The target is the regulatory protein RecX from a Flammeovirgaceae bacterium.

Target sequence: MKSESSDQVNKAKIKAARYCAGAERSPHQVLEKLLKYGLSEDEAQQTLGQLQTENFTNEHRFAKAFIHDKFLFNKWGKLRISIELRKHNISLSVIEKGLNTLDNNEYRLMIDELLSKKWDQLTLTEHFLIKKRKTCQFVISKGFEGDLVINQFHKNYPSKR

Starting minibinder: GEEERERRRAIAQALAPKLAVNLAKQGFSEKVVGDVVLAFLAAPDGDDVDSPDNKEWIQTLADIALSP

Here is the predicted structure of the unmutated complex.
Amino acid sequence: MKSESSDQVNKAKIKAARYCAGAERSPHQVLEKLLKYGLSEDEAQQTLGQLQTENFTNEHRFAKAFIHDKFLFNKWGKLRISIELRKHNISLSVIEKGLNTLDNNEYRLMIDELLSKKWDQLTLTEHFLIKKRKTCQFVISKGFEGDLVINQFHKNYPSKR
Amino acid sequence: GEEERERRRAIAQALAPKLAVNLAKQGFSEKVVGDVVLAFLAAPDGDDVDSPDNKEWIQTLADIALSP
């Protein structure tokens, strides 16, 4: 009778399901938890498959939630969001699909907000080109695409060199 | 201050080629690789370089560069 091993697997599955109920978790996070709960690699992969079939964890759902959260609340650009999603082993096709759900106008408005925030923090006596560089570098460092940041800068500050 | 920024720039410059190679191995496009490397090289000059969020970002990219 496999009651002891089967009981351990069932207990681990319940713990993992509870873990998923607490927040949106990636399949990678769930797998790591199942291994920590004492399952073998084969047991953890099989249990993960069951949890995925039961919709406790979903790669696409996690990616979309992650993208929404990090863009809106952390002000991350798509570059950083993509890199951080890869740490969760989310496939590039799923990442691209999820990022394409971001509204292009909202994305540009976030860049504009970050440009304005940094520009207004810099002193009025700094040379325009130095302010431009510092302002654009700040936004680029948050993971926004360089060419898009520069384009939005020129749109917002057209009377300056 | 400025000595610390220069140290961080030197480290970022040393790691940037390996970061590019490893991002390409992950399947990222040439444009995305270039943009991420640009962001990595720009990070030492940010005024919030020591923030927990920025430190996490820099470490993430450095870890990618240093992976086998």

All structures and binding effects here are model predictions, not experimental findings.

The first mutant is E56D, in the binder's third helix, where Glu56 only grazes target Arg80. It is predicted to bind about as well as the template, the best design so far. Asp56 keeps the charge and the marginal contact, so length seems unimportant here.

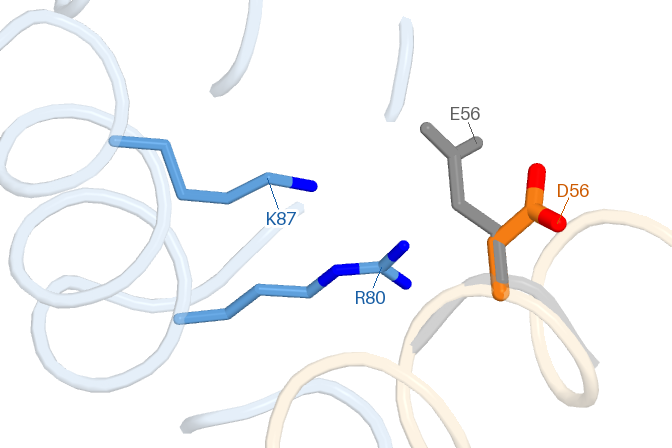
E56D near target Arg80 and Lys87, with the old side chain gray, the new one orange and target residues blue. These views use one predicted model apiece and draw its polar contacts as dashes; the text goes by what most predictions agree on, which may be fewer bonds.

D47S/L61A replaces loop residue Asp47, which forms a salt bridge with target Lys118, and Leu61, which rests on target Ile83 from helix 3. I expect the pair to weaken binding. Ser47 hydrogen-bonds to target Ser141, but the salt bridge is gone and Ala61 makes no lasting contact. Either loss could be responsible.

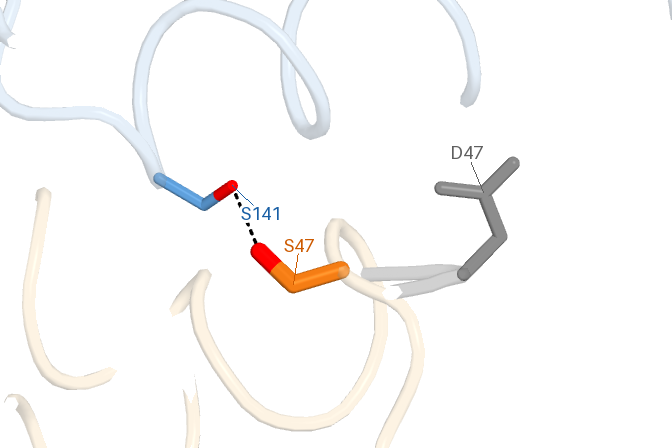
D47S and target Ser141, with the old binder laid onto the new pose.

W57K/T60D changes helix 3. Trp57 lies against target Arg80 and Ile83 and hydrogen-bonds to the Ser141 backbone, while Thr60 hydrogen-bonds to target Lys87. Predicted binding is sharply diminished, and no reliable complex emerges. Trading a broad aromatic ring for a positive charge beside arginine could be costly, though Asp60 may share the blame.

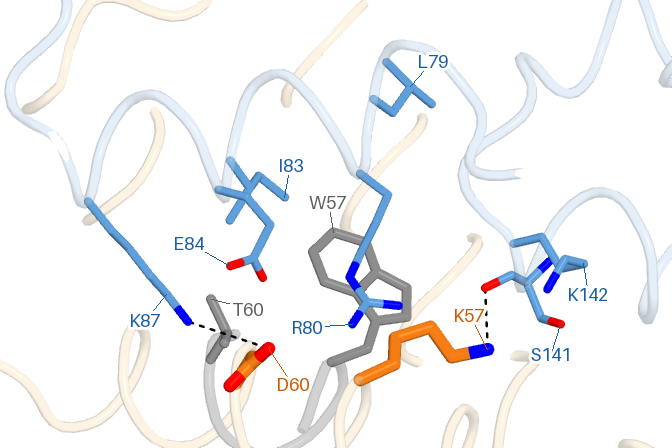
W57K/T60D among target Arg80, Ile83, Glu84, Lys87 and Ser141.

Q26H alters helix 1, where Gln26 brushes target Arg86 and Leu92. With histidine in place, the binder is predicted to bind worse. His26 brushes the same residues, so the contacts do not explain the drop.

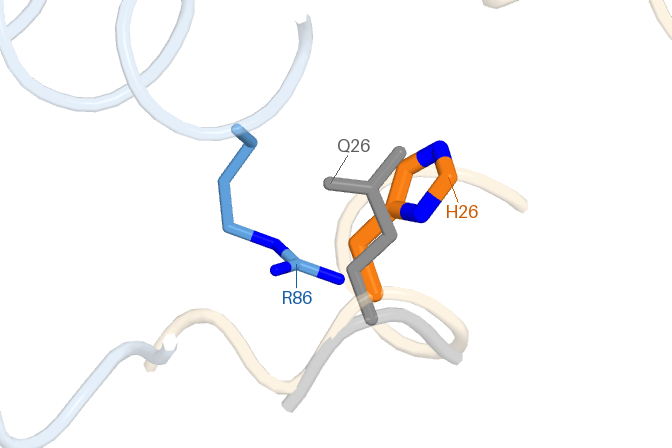
Q26H beside target Arg86.

E56D/L61G again shortens Glu56, near target Arg80, and removes the Leu61 side chain from target Ile83. This variant is predicted to bind less avidly than the template. Gly61 has no steady contact. Since E56D alone was neutral, glycine is the probable cause: it gives up hydrophobic packing and tends to destabilize helices.

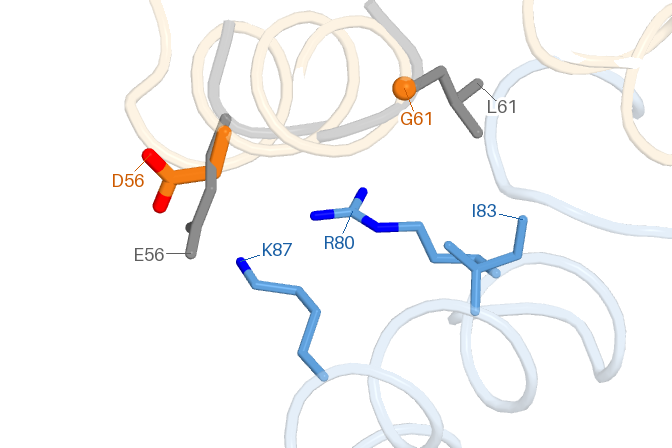
E56D/L61G with target Arg80, Ile83 and Lys87.

W57D/L61I replaces Trp57 and Leu61, which both lean on target Ile83. I expect much weaker binding. The model cannot place this binder with confidence. Aspartate offers little of tryptophan's nonpolar surface, although isoleucine's different branching may also matter.

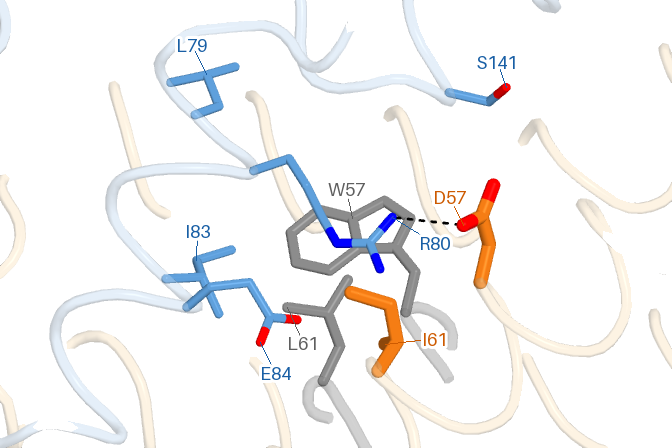
W57D/L61I facing target Leu79, Arg80, Ile83 and Ser141.

G27I/T60D changes Gly27, a loop residue just reaching target Leu92, and Thr60, the partner of target Lys87. Modelled binding falls steeply, again without a trustworthy pose. The loop may need glycine's flexibility, or Asp60 may be repelled by nearby target Glu84.

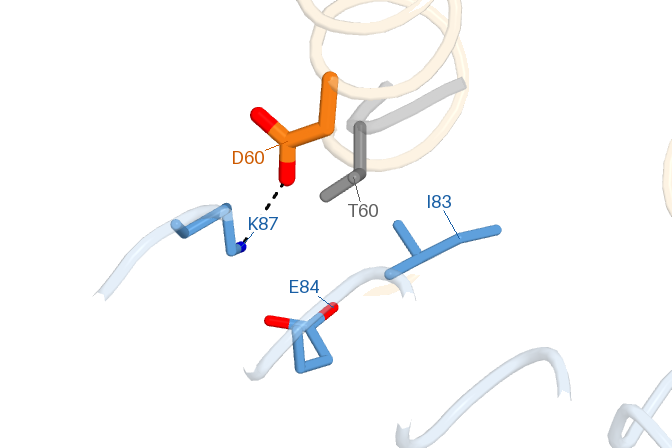
T60D near target Ile83, Glu84 and Lys87.

G27L/D47A enlarges the same glycine near target Leu92 and removes Asp47's charge from target Lys118. With both in place, the binder is expected to bind far worse. Leu27 packs against target Leu92 and Glu96, while Ala47 loses touch with the target. The added packing apparently cannot offset a strained loop, the missing salt bridge, or both.

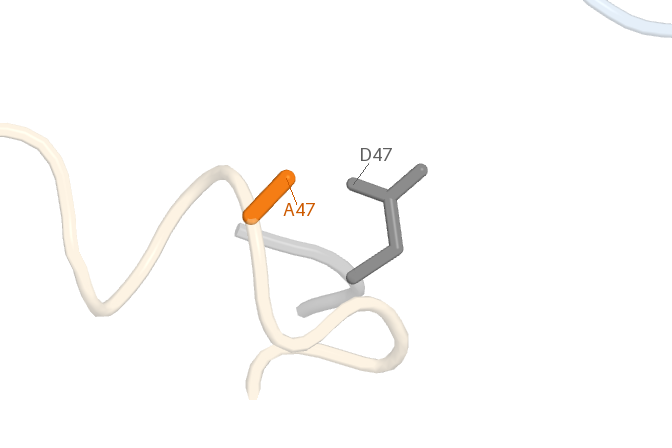
D47A, with the old binder laid onto the new pose and no target residue close enough to draw.

L38V trims Leu38 in helix 2, which skims target Ile140. The variant is predicted to bind about as well as the template. Val38 skims it too, suggesting that either hydrophobic residue serves at this edge.

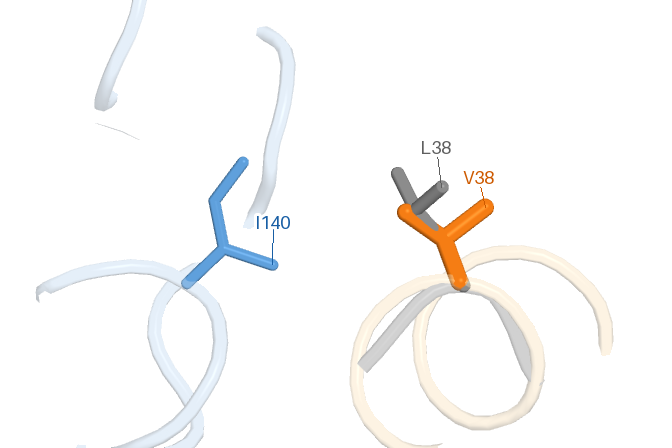
L38V next to target Ile140.

Q26S/L61F replaces Gln26, lightly touching target Arg86 and Leu92, and Leu61, on target Ile83. My prediction is that this greatly weakens binding. Ser26 no longer reaches Arg86, and Phe61 fails to settle on Ile83. The ring may fit poorly, but its effect is not isolated.

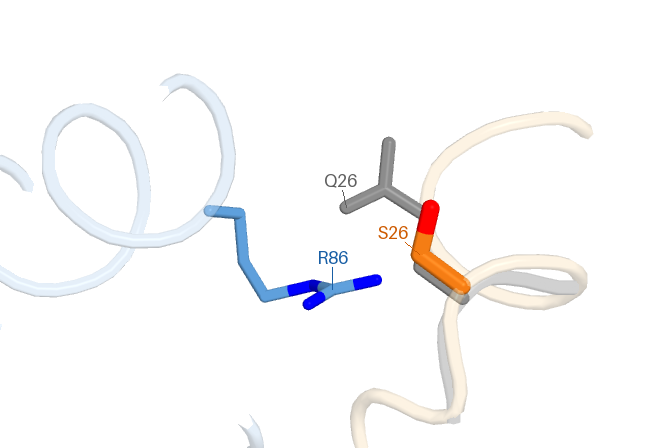
Q26S beside target Arg86.

F28Y/D48N changes two loop residues: Phe28, nestled among target Ser82, Ile83, Arg86 and Leu92, and Asp48, against target Phe138. Predicted binding is preserved. Tyr28 hydrogen-bonds to Ser82 and keeps Ile83 and Leu92, while Asn48 loosens its hold on Phe138. Small gains and losses may cancel.

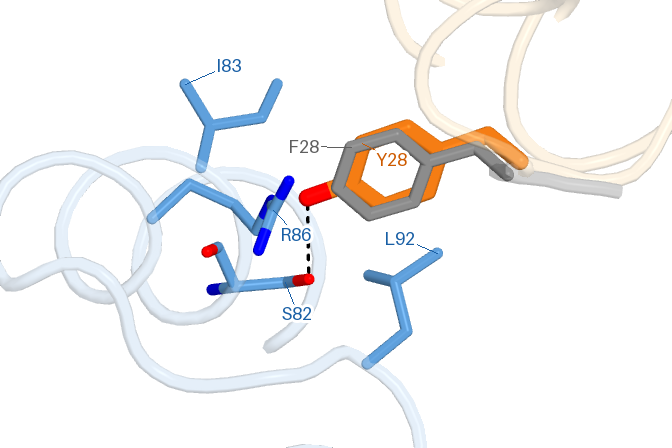
F28Y among target Ser82, Ile83, Arg86 and Leu92.

L23F/L61Y puts rings in place of Leu23, which grazes target Ile83 from helix 1, and Leu61, which packs against it. With these replacements, the binder is predicted to bind much worse. No dependable pose is found, perhaps because the rings crowd Ile83 or the binder's own core.

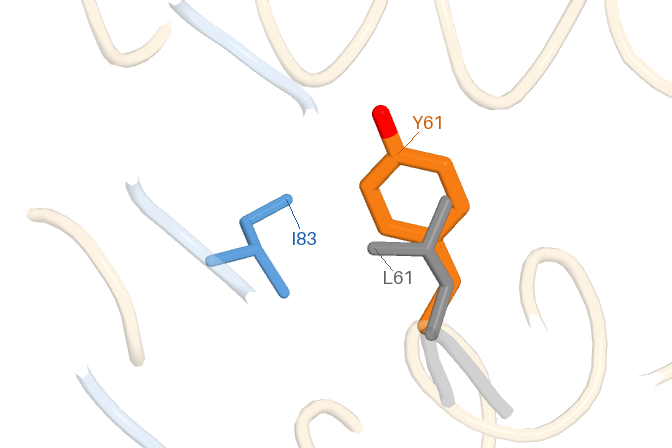
L61Y and target Ile83.

K31R/L61H swaps Lys31, salt-bridged to target Asp147 from helix 2, and Leu61, on target Ile83. This variant is expected to bind far less avidly. Arg31 retains the bridge, whereas His61 loses its contact. That points toward the polar histidine, without proving it.

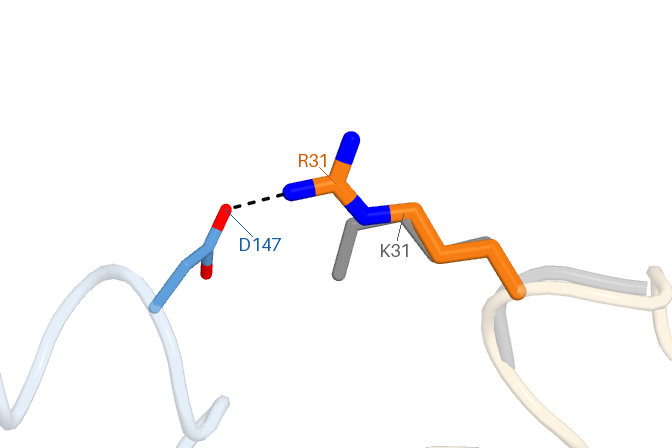
K31R with target Asp147.

D53S changes Asp53 in helix 3, which hydrogen-bonds to target Trp76 and holds target Arg80 through a salt bridge and a backbone hydrogen bond. I expect it to strengthen binding, and it becomes the template. Ser53 keeps the backbone bond and exchanges the bridge for a hydrogen bond. Elsewhere, binder Val32 meets target Leu79, Asp47 meets target Lys134, and Asp48 bridges to target Lys118, though Trp57 loses its bond to target Ser141. The benefit may come from this resettling.

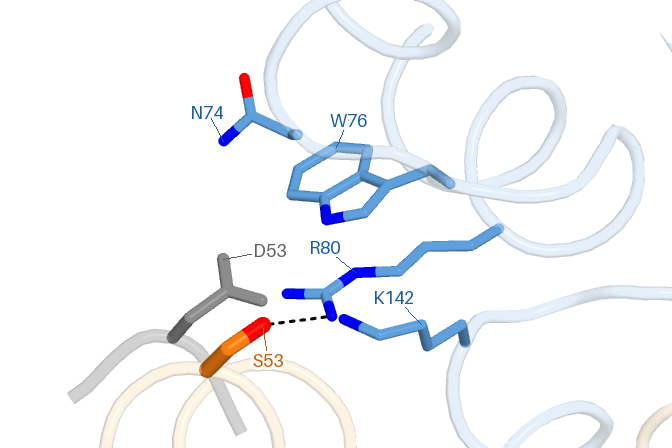
D53S near target Asn74, Trp76, Arg80 and Lys142.

F28W enlarges Phe28 in its pocket of target Ser82, Ile83, Arg86 and Leu92. Computed binding is diminished relative to the new template. Trp28 touches the same residues, but binder Leu23 and Val32 lose their packing on target Ile83 and Leu79, respectively. The bigger ring probably holds its neighbors away.

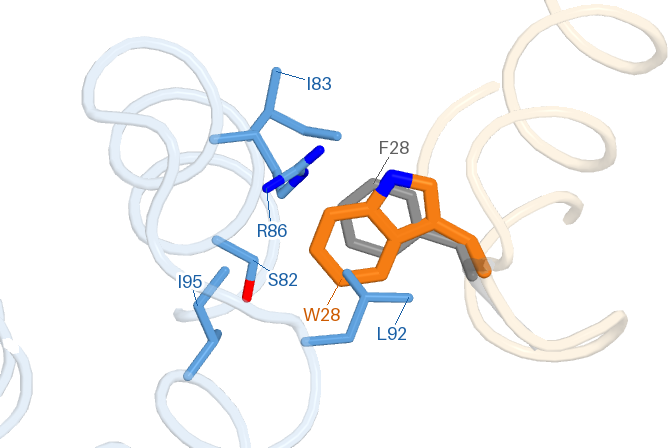
F28W among target Ser82, Ile83, Arg86, Leu92 and Ile95.

V32F/P44A changes helix 2, where Val32 touches target Leu79 and Pro44 has no stable target contact. With both in place, the binder is predicted to bind better, and this mutant becomes the template. Phe32 spans target Leu79, Ser82 and Ile83, and binder Leu38 and Ala39 close onto target Ile140, although Leu23 and Val36 let go of Ile83. Ala44 stays off the target. The ring's wider coverage is an appealing explanation, but removing proline could also help the helix.

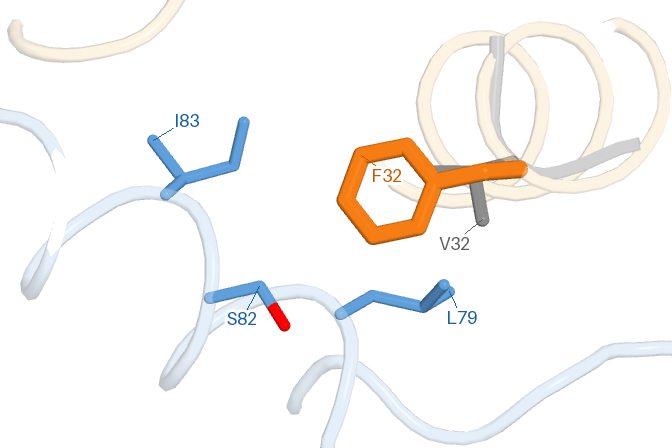
V32F against target Leu79, Ser82 and Ile83.

S53D restores aspartate where Ser53 hydrogen-bonds to target Arg80. The variant is expected to bind about as well as the template. Asp53 bonds to target Trp76 and forms salt bridges with Arg80 and Lys142, to no clear benefit. Serine's earlier advantage therefore seems to depend on the surrounding sequence.

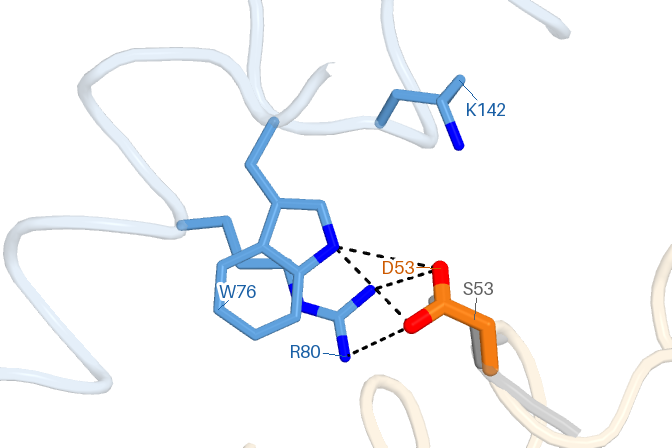
S53D with target Trp76, Arg80 and Lys142.

D48N neutralizes Asp48, which now bridges to target Lys118 and leans on Phe138. My prediction is that it leaves binding unchanged. Asn48 keeps the packing and loses the bridge, which appears dispensable.

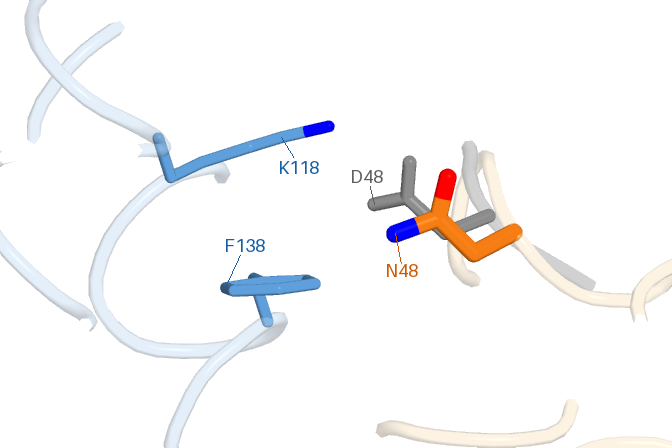
D48N near target Lys118 and Phe138.

The best design overall is V32F/P44A/D53S, predicted to bind far better than the start, with a confidently modelled interface.

Final sequence: GEEERERRRAIAQALAPKLAVNLAKQGFSEKFVGDVVLAFLAAADGDDVDSPSNKEWIQTLADIALSP

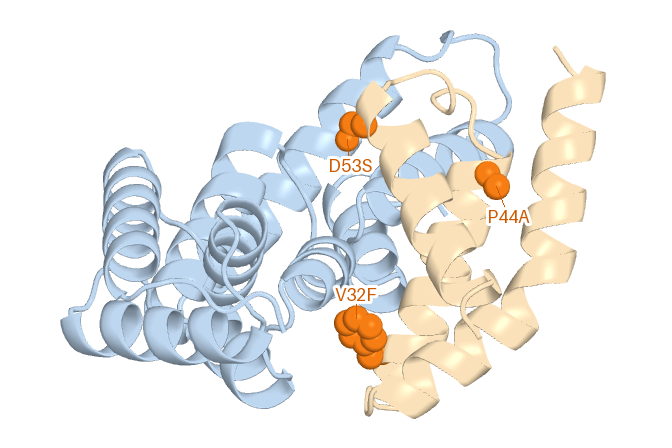
The final complex, with the target pale blue, the binder pale orange and side chains that differ from the start as orange spheres.

The predictions favor well-fitted hydrophobic cover for the target helix carrying Leu79 and Ile83, supplied by binder Phe28, Phe32, Trp57 and Leu61. Position 28 suits phenylalanine and apparently tolerates tyrosine, but tryptophan seems too large. Every mutant replacing Trp57 or Leu61 fares worse, although each carries a second replacement. Nearby on the binder, Leu38 and Ala39 provide modest hydrophobic contact with target Ile140.

Around this core, the models favor serine or aspartate at binder position 53 for target Arg80, and the best design retains Thr60 for target Lys87 and a positive charge at 31 for target Asp147. Positions 48 and 56 accept conservative replacements. The predictions argue against histidine at 26 and, on evidence from paired replacements only, against bulk at 27, aspartate at 60 and removing Asp47. Extra salt bridges alone do not guarantee better predicted binding.